The target is the mRNA interferase HigB from Gammaproteobacteria.

Target sequence: MHVISIKPFHEAAKKYPNRRLAIMDAYRVLRKANFKSPDEMRKVFPSLGNFKYEDKWWIVDIGGNKLRLIAFIQFMHNRMYVKHIFSHGSN

Starting minibinder sequence: SEEMRRLVRLMLEIGDAFREIIRSPDASPELREVLRDMLKISRHELEDLEDDADTIQDLREVVESMKETFRKYAGNPLARRLGRRFLN

The two are predicted to dock like this:
């Protein structure tokens, strides 16, 4: 899907260098995917959940479940806007 | 930088066009929803600007997504008319 953008992935990889490969692999998986629905995406990312009960805002674990990705996802347009990637319970 | 300033201005101008289309009685619920989504994305992008190459590329991708929205909904006469300025 169109992932806007690589920037939060680069920032997370810099902040968590021991997770760099897993972070960048998540970016590549998301960019190559064509998820038509949350159910399709959940098959690849089982941790996918609704963020703060807001429509179209999603949260998913990446980097070996050490990091959380928050994104706005337009499944109908194959588009994903990544707002934050941050430490899961350690920061 | 001049490129970041250009992209920010363009995002604001496209945003104004999107708001005009949303207010139009001719906009379908689907069109209104996608334009509101793009406005939300644009607002979030503009809140935390840093003048670096990754941020500039991020803005380019948002601008291209906004332009693609005009192309997809060119069946709406107002969207087609207002989008002309940004597509060529």
């Amino acid at each position: 899907m169109h992932v806007i953008s690589i920037k939060p992935f680069h920032e997370a990889a810099k902040k968590y260098p021991n997770r760099r490969l897993a972070i960048m692999d998540a970016y590549r998986v998301l960019r190559k995917a064509n998820f038509k629905s949350p159910d399709e995406m959940r098959k690849v990312f089982p941790s996918l959940g609704n963020f703060k009960y807001e429509d179209k805002w999603w949260i998913v674990d990446i980097g070996g479940n050490k990091l959380r990705l928050i994104a706005f996802i337009q499944f109908m347009h194959n588009r994903m806007y990544v707002k934050h990637i941050f430490s899961h319970g350690s920061n | 930088s001049e490129e970041m300033r250009r992209l920010v201005r363009l995002m604001l101008e496209i945003g104004d066009a999107f708001r005009e289309i949303i207010r139009s009685p001719d906009a379908s619920p689907e069109l209104r929803e996608v334009l509101r989504d793009m406005l939300k994305i644009s607002r979030h992008e503009l809140e935390d600007l840093e003048d670096d190459a990754d941020t500039i590329q991020d803005l380019r991708e948002v601008v291209e997504s906004m332009k693609e929205t005009f192309r997809k909904y060119a069946g709406n006469p107002l969207a087609r008319r207002l989008g002309r300025r940004f597509l060529n």

All structures here, and all gains, losses and ties in binding, are computed rather than measured.

## Candidate 1: V34D

V34D is evaluated for its effect on binding, and the prediction is neutral. On the binder's second helix, valine rests against target H77. Aspartate keeps that contact and adds a hydrogen bond, while binder E68 gains a salt bridge to target R79. The cost of pulling charges out of water may cancel these gains. The starting design stays.

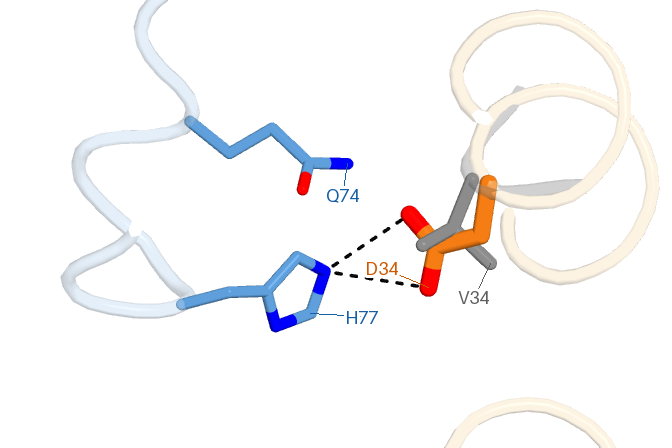
V34D beside target Q74 and H77, with the old side chain in gray, the new one in orange and target residues in blue. These views use one predicted model apiece and draw its polar contacts as dashes; only those that persist from model to model count as bonds in the text.

## Candidate 2: E61L

For the E61L variant, binding is predicted to deteriorate. Binder E61, on helix 3, only grazes target H2, V3, I4 and S5. The leucine variant cannot be placed reliably on the target, so the contacts leave the loss unexplained. E61 is kept.

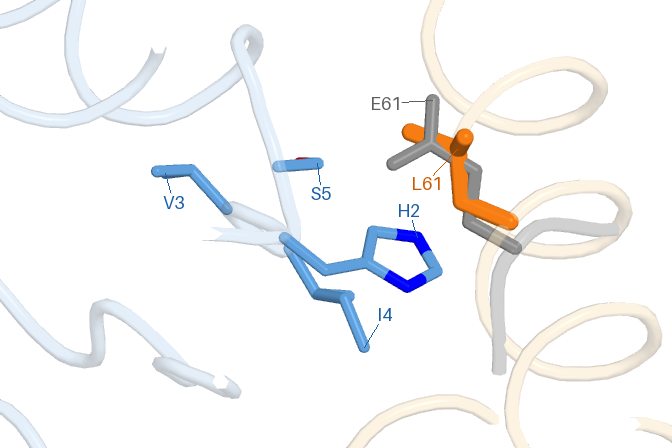
E61L near target H2, V3, I4 and S5.

## Candidate 3: K40Q

In our computational screen, K40Q is predicted to leave binding about the same. Lysine and glutamine both lie against target F72 from helix 2. Trading a charge for a neutral but still polar group apparently offers this aromatic ring little, and the replacement is dropped.

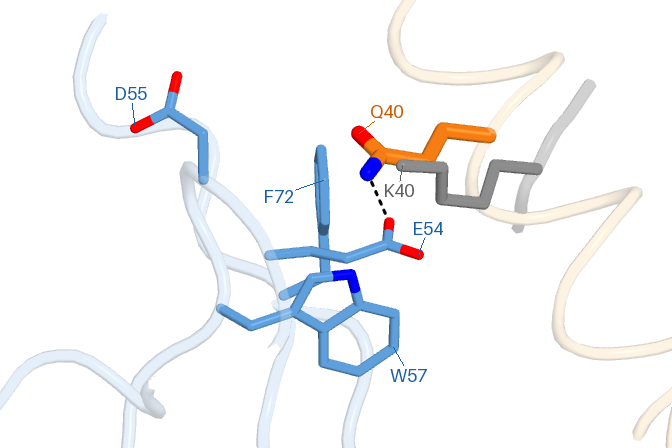
K40Q with target E54, D55, W57 and F72.

## Candidate 4: K72N

The modelled affinity with K72N roughly equals that of the best design so far. On helix 3, asparagine touches target H77 and hydrogen-bonds to it, as lysine does. Binder S65 gains a backbone hydrogen bond with target R79, while binder D37 and E45 lose hydrogen bonds to target Q74 and Y81, respectively. These shifts may balance out, and K72N is not adopted.

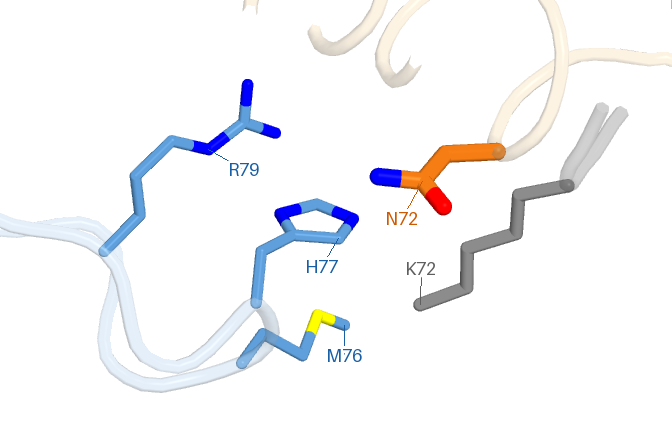
K72N next to target M76, H77 and R79.

## Candidate 5: K40V

K40V is assessed for its effect on binding, and the computed call is favorable. Valine takes over lysine's contact with target F72. Further along helix 2, binder H44 meets target K83, binder E47 forms a salt bridge with that lysine, and binder E45 adds a backbone hydrogen bond with target Y81. Since glutamine makes little difference here, the benefit probably comes from setting a compact nonpolar group against the ring, beyond simply removing a charge. K40V is carried forward.

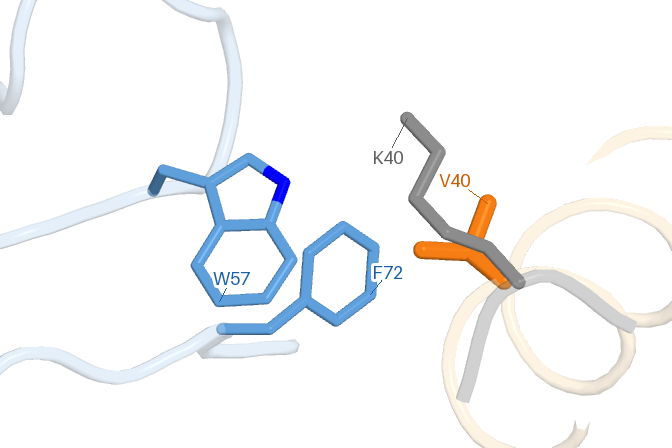
K40V beside target W57 and F72.

## Candidate 6: E45Q

With E45Q, predicted binding improves greatly. Both side chains sit against target Y81 from helix 2 and show the same hydrogen bonding to it. The differences lie elsewhere: binder I41 reaches target I4, and binder loop residues E50 and D52 form salt bridges with target K7, although binder D58 loses its hydrogen bond to target S5. A neutral amide may be easier to bury against tyrosine than a carboxylate, while preserving the polar bonds. E45Q joins K40V in the best design so far.

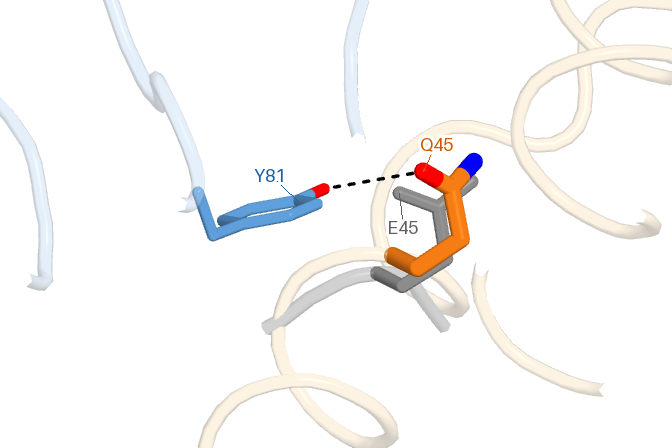
E45Q beside target Y81.

## Candidate 7: H44D

Our screen predicts that H44D weakens binding severely. The helix 2 histidine nestles among target W57, Y81 and K83, with hydrogen bonds to K83 that include a backbone bond. Aspartate keeps those neighbors, forming a salt bridge with K83 and a hydrogen bond with Y81. However, binder Q45 loses its packing and backbone bond with target Y81, and binder I41 leaves target I4. The new charge pair seems a poor exchange for the fit of the ring, so H44 stays.

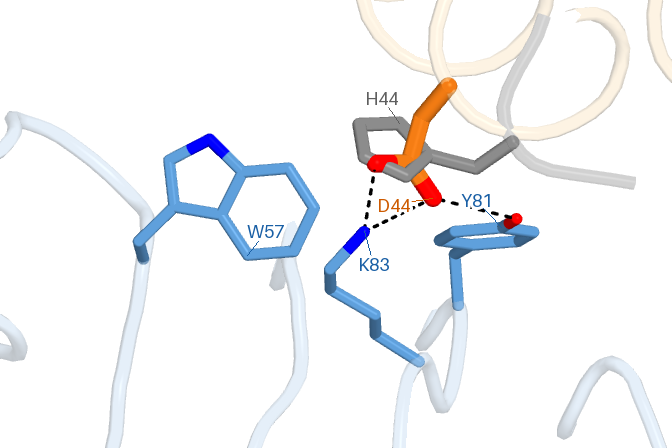
H44D among target W57, Y81 and K83.

## Candidate 8: D58L

The affinity expected from D58L trails that of the best design so far. From helix 3, aspartate hydrogen-bonds to the backbone of target I6 and K7, where a target helix begins. Leucine touches target I4, S5 and K7 but cannot make those bonds, and binder D52 loses its salt bridge to K7. Exposed backbone amides at the start of a helix generally suit a carboxylate, which may be why added packing fails to compensate. D58 is retained.

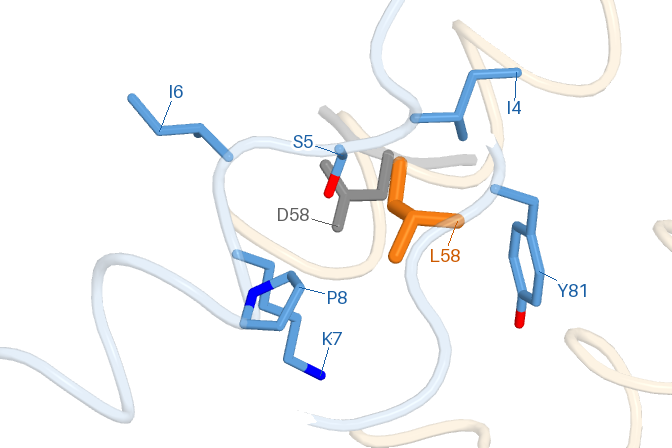
D58L with target I4, S5, I6, K7, P8 and Y81.

## Candidate 9: D37Q+D54E

D37Q+D54E is evaluated for binding, and the prediction is strongly unfavorable. Binder D37, on helix 2, forms a salt bridge with target K56, hydrogen-bonds to target Q74 and touches target F72. Binder D54, on helix 3, contacts target K7 and hydrogen-bonds to target H10. The variant yields no trustworthy model of the complex, and either replacement could be responsible. Both are discarded.

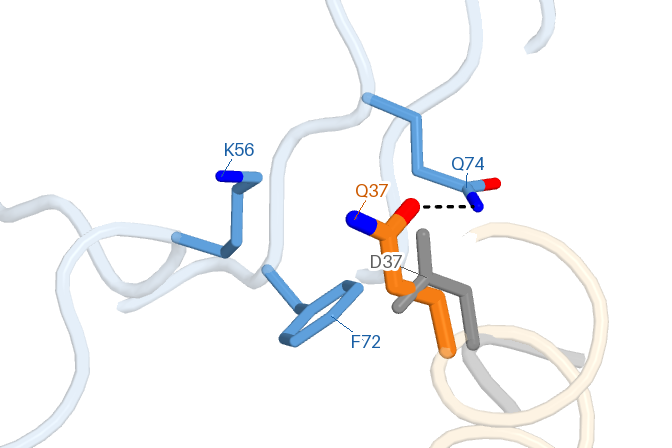
D37Q near target K56, F72 and Q74.

## Candidate 10: V34D+K72Y

For the V34D+K72Y variant, binding is expected to improve. Both binder positions face target H77: aspartate adds a hydrogen bond, while tyrosine lies against the histidine in place of lysine's hydrogen bond. Binder Y73 lets go of H77, binder S65 and E68 engage target R79, and binder D58 touches target I6.

V34D alone is neutral in the starting design, which hints at a role for the tyrosine, but the background differs and K72Y is not tested alone. The two are carried forward as a pair.

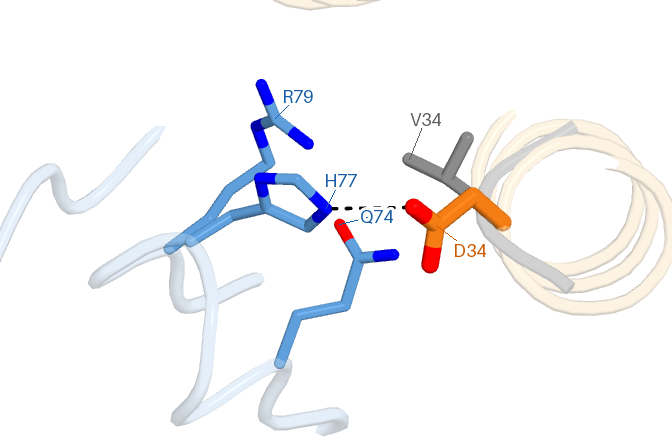
V34D with target Q74, H77 and R79.

## Candidate 11: D34H+Q45M

In the screen, D34H+Q45M is predicted to weaken binding sharply. Binder H34 preserves aspartate's contacts with target H77 and adds a hydrogen bond to target R79. Binder M45 still touches target Y81 but lacks glutamine's hydrogen bonds, and binder D48 switches its salt bridge from target K7 to K83. Losing the Y81 bonds is a plausible cause, though neither replacement is isolated. Neither is kept.

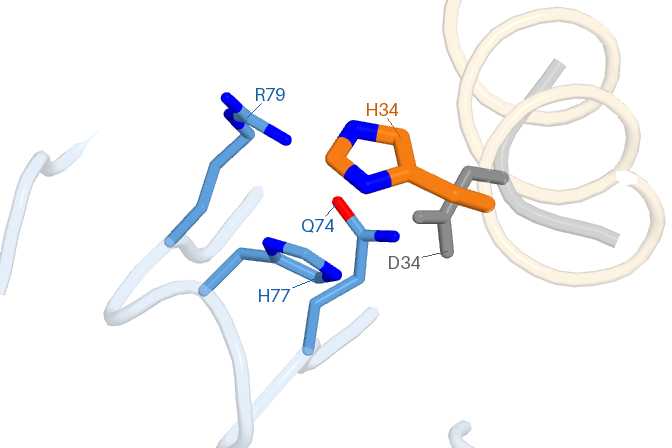
D34H beside target Q74, H77 and R79.

## Candidate 12: V40I+Q45I

The computed affinity with V40I+Q45I falls far below that of the best design so far. Binder V40 contacts target W57 and F72, whereas the larger isoleucine meets only F72. Binder I45 stays against target Y81 without hydrogen bonding, and binder H44 and E47 lose bonds with target K83. Extra bulk at 40, lost polarity at 45, or both may unsettle helix 2. The pair is dropped.

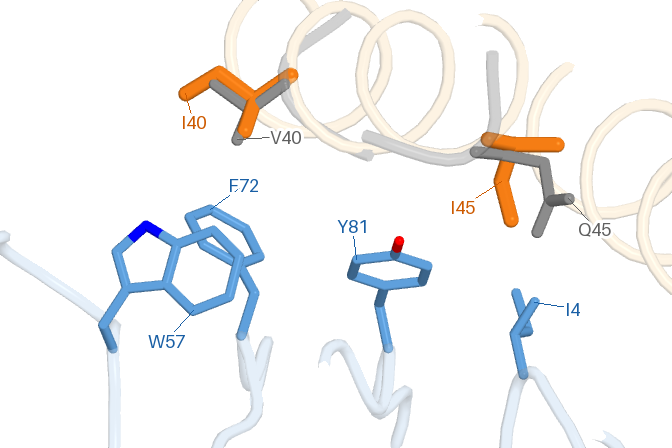
V40I+Q45I with target I4, W57, F72 and Y81.

## Candidate 13: D54V

D54V is assessed for binding, and the computed call is very unfavorable. Aspartate lies against target K7 and H10 and hydrogen-bonds to the latter, while valine merely brushes K7. Binder I41, H44 and Q45 also lose contacts. This basic patch appears to favor a short acidic side chain, which is compatible with the result for D37Q+D54E. D54 remains.

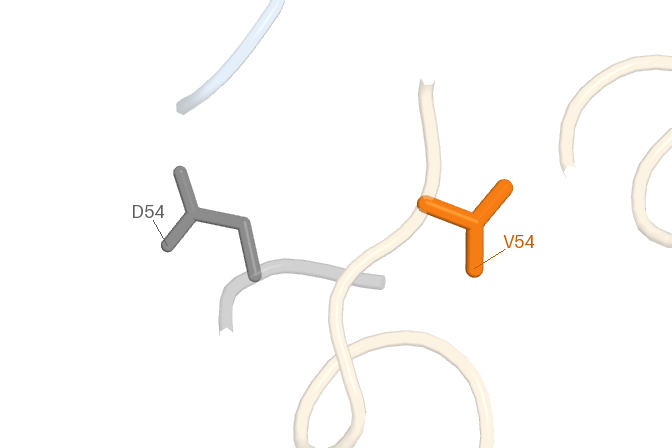
D54V, with the previous binder overlaid on the new pose and no target residue near enough to draw.

## Candidate 14: E68F

With E68F, modelled binding deteriorates markedly. The helix 3 glutamate forms a salt bridge with target R79, but phenylalanine makes only glancing contact with target H77 and R79. Binder D34, I41 and H44 lose contacts too. The ring seems to give up a charge pair without finding a surface to cover, so E68 stays.

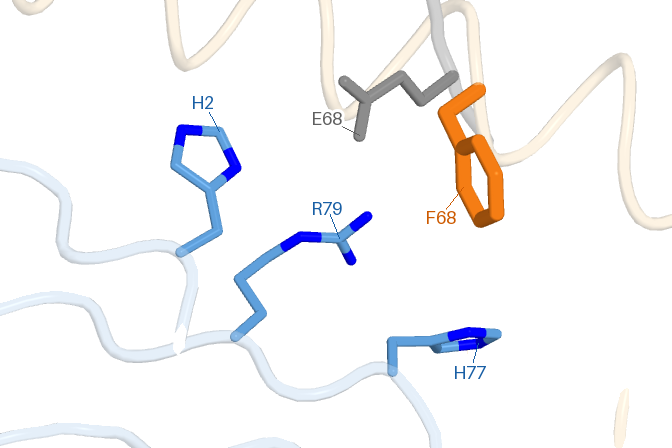
E68F near target H2, H77 and R79.

## Candidate 15: T69S

Our screen predicts much weaker binding for T69S. On helix 3, threonine hardly reaches target R79, and serine has no lasting contact with the target. Binder D48 also stops packing against target K7. These small changes do not explain so large a loss. T69 is kept.

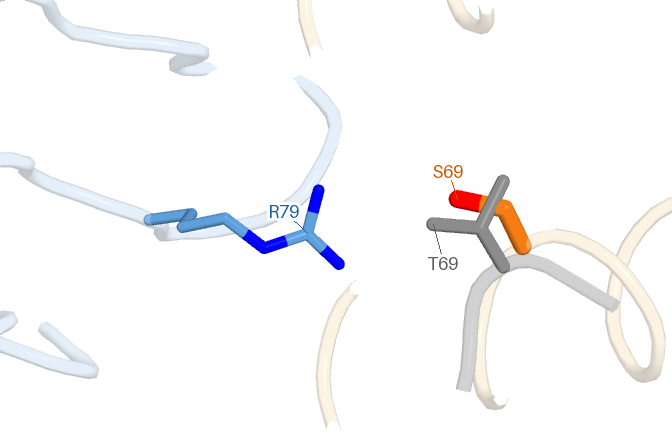
T69S near target R79.

## Candidate 16: Q45M+Y72E

The predicted affinity with Q45M+Y72E lags far behind that of the best design so far. Methionine gives up the hydrogen bonds to target Y81 and only skims it, while glutamate loses most of tyrosine's contact with target H77. Every candidate with a nonpolar residue at binder position 45 fares poorly, suggesting that those bonds matter, but each also carries another replacement. This pair is set aside.

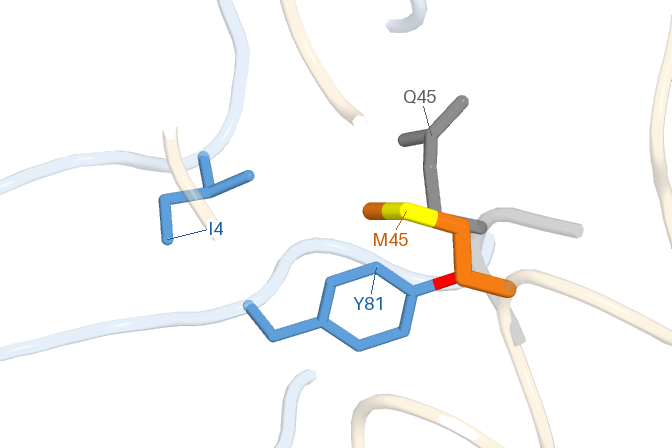
Q45M with target I4 and Y81.

## Candidate 17: E50D

E50D is evaluated for binding, and the prediction is essentially neutral. In the binder loop between helices 2 and 3, either acid forms a salt bridge with target K7 while sitting near the like charge of target E11. Side-chain length seems to matter little here, and E50 stays.

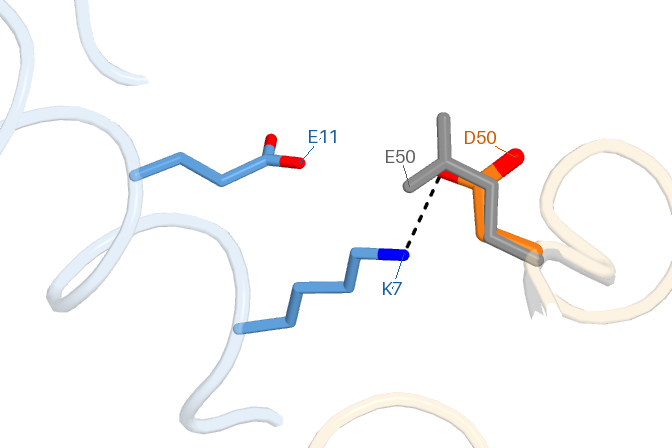
E50D beside target K7 and E11.

## Candidate 18: D52Y

For the D52Y variant, binding is predicted to drop steeply. The loop aspartate forms a salt bridge with target K7, whereas tyrosine simply leans on target K7 and E11. Binder D48 shifts toward target Y81 and K83, and binder I41 and H44 lose contacts. The charge pair probably helps hold the binder in position, and D52 is retained.

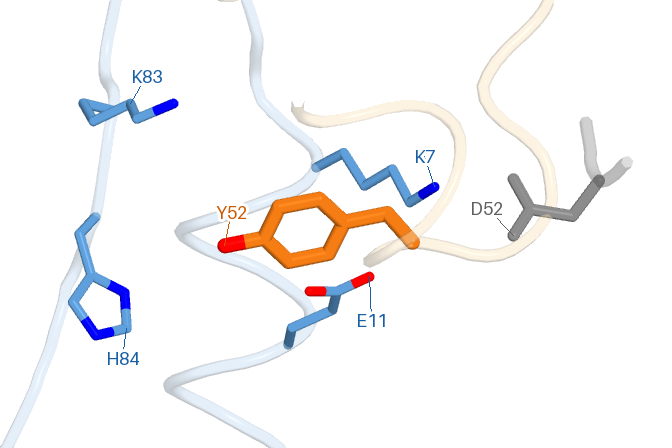
D52Y with target K7, E11, K83 and H84, the previous binder overlaid on the new pose.

## Candidate 19: S65V

In the screen, S65V is predicted to weaken binding greatly. The helix 3 serine touches target R79, and valine reaches target I4 as well. Yet binder M38 loses its contact with R79, and binder I41 its contact with I4. The branched side chain may crowd out packing supplied by helix 2, so S65 stays.

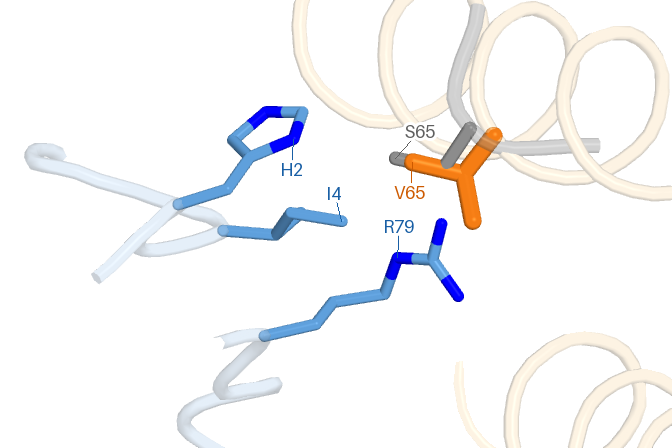
S65V among target H2, I4 and R79.

## What HigB wants from a binder

The best design overall is candidate 10, which carries V34D+K40V+E45Q+K72Y. It is predicted to bind far better than the start, and its interface is modelled with confidence.

Final sequence: SEEMRRLVRLMLEIGDAFREIIRSPDASPELREDLRDMLVISRHQLEDLEDDADTIQDLREVVESMKETFRYYAGNPLARRLGRRFLN

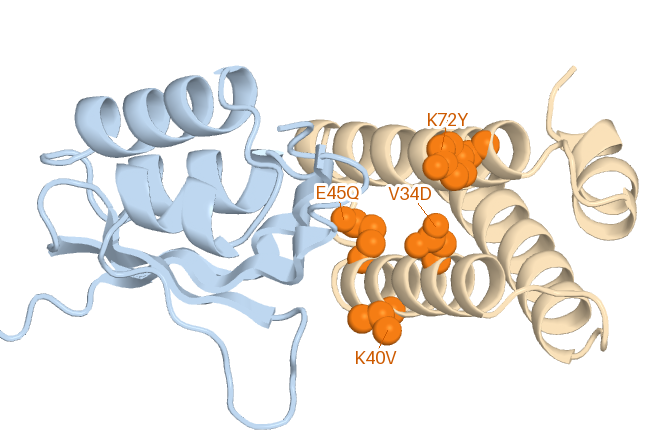
The final complex, with the target in pale blue, the binder in pale orange and side chains that differ from the start as orange spheres.

The predictions favor a binder whose helix 2 covers target W57, F72 and Y81 with largely uncharged side chains: compact valine at 40, nonpolar I41, histidine at 44 and a hydrogen-bonding amide at 45. At target H77, they favor binder D34 and Y72 together.

Around this aromatic center, the models place acids against the target's basic residues. Binder E33 and D37 pair with target K56, binder E47 with target K83, binder E68 with target R79, and binder D48, E50 and D52 with target K7. Aspartates at binder positions 54 and 58 supply hydrogen bonds to target H10 and to the backbone of target I6 and K7, respectively. Small S65 is preferred on helix 3, as are E61 and T69 for less clear reasons.

The predictions argue against a negative charge at binder position 44 or 45, nonpolar or aromatic replacements for the acids at 52, 54, 58, 61 and 68, extra bulk at 65, and probably a nonpolar residue at 45. A new local contact tends not to pay when it costs the packing and hydrogen bonds of binder I41, H44 and Q45.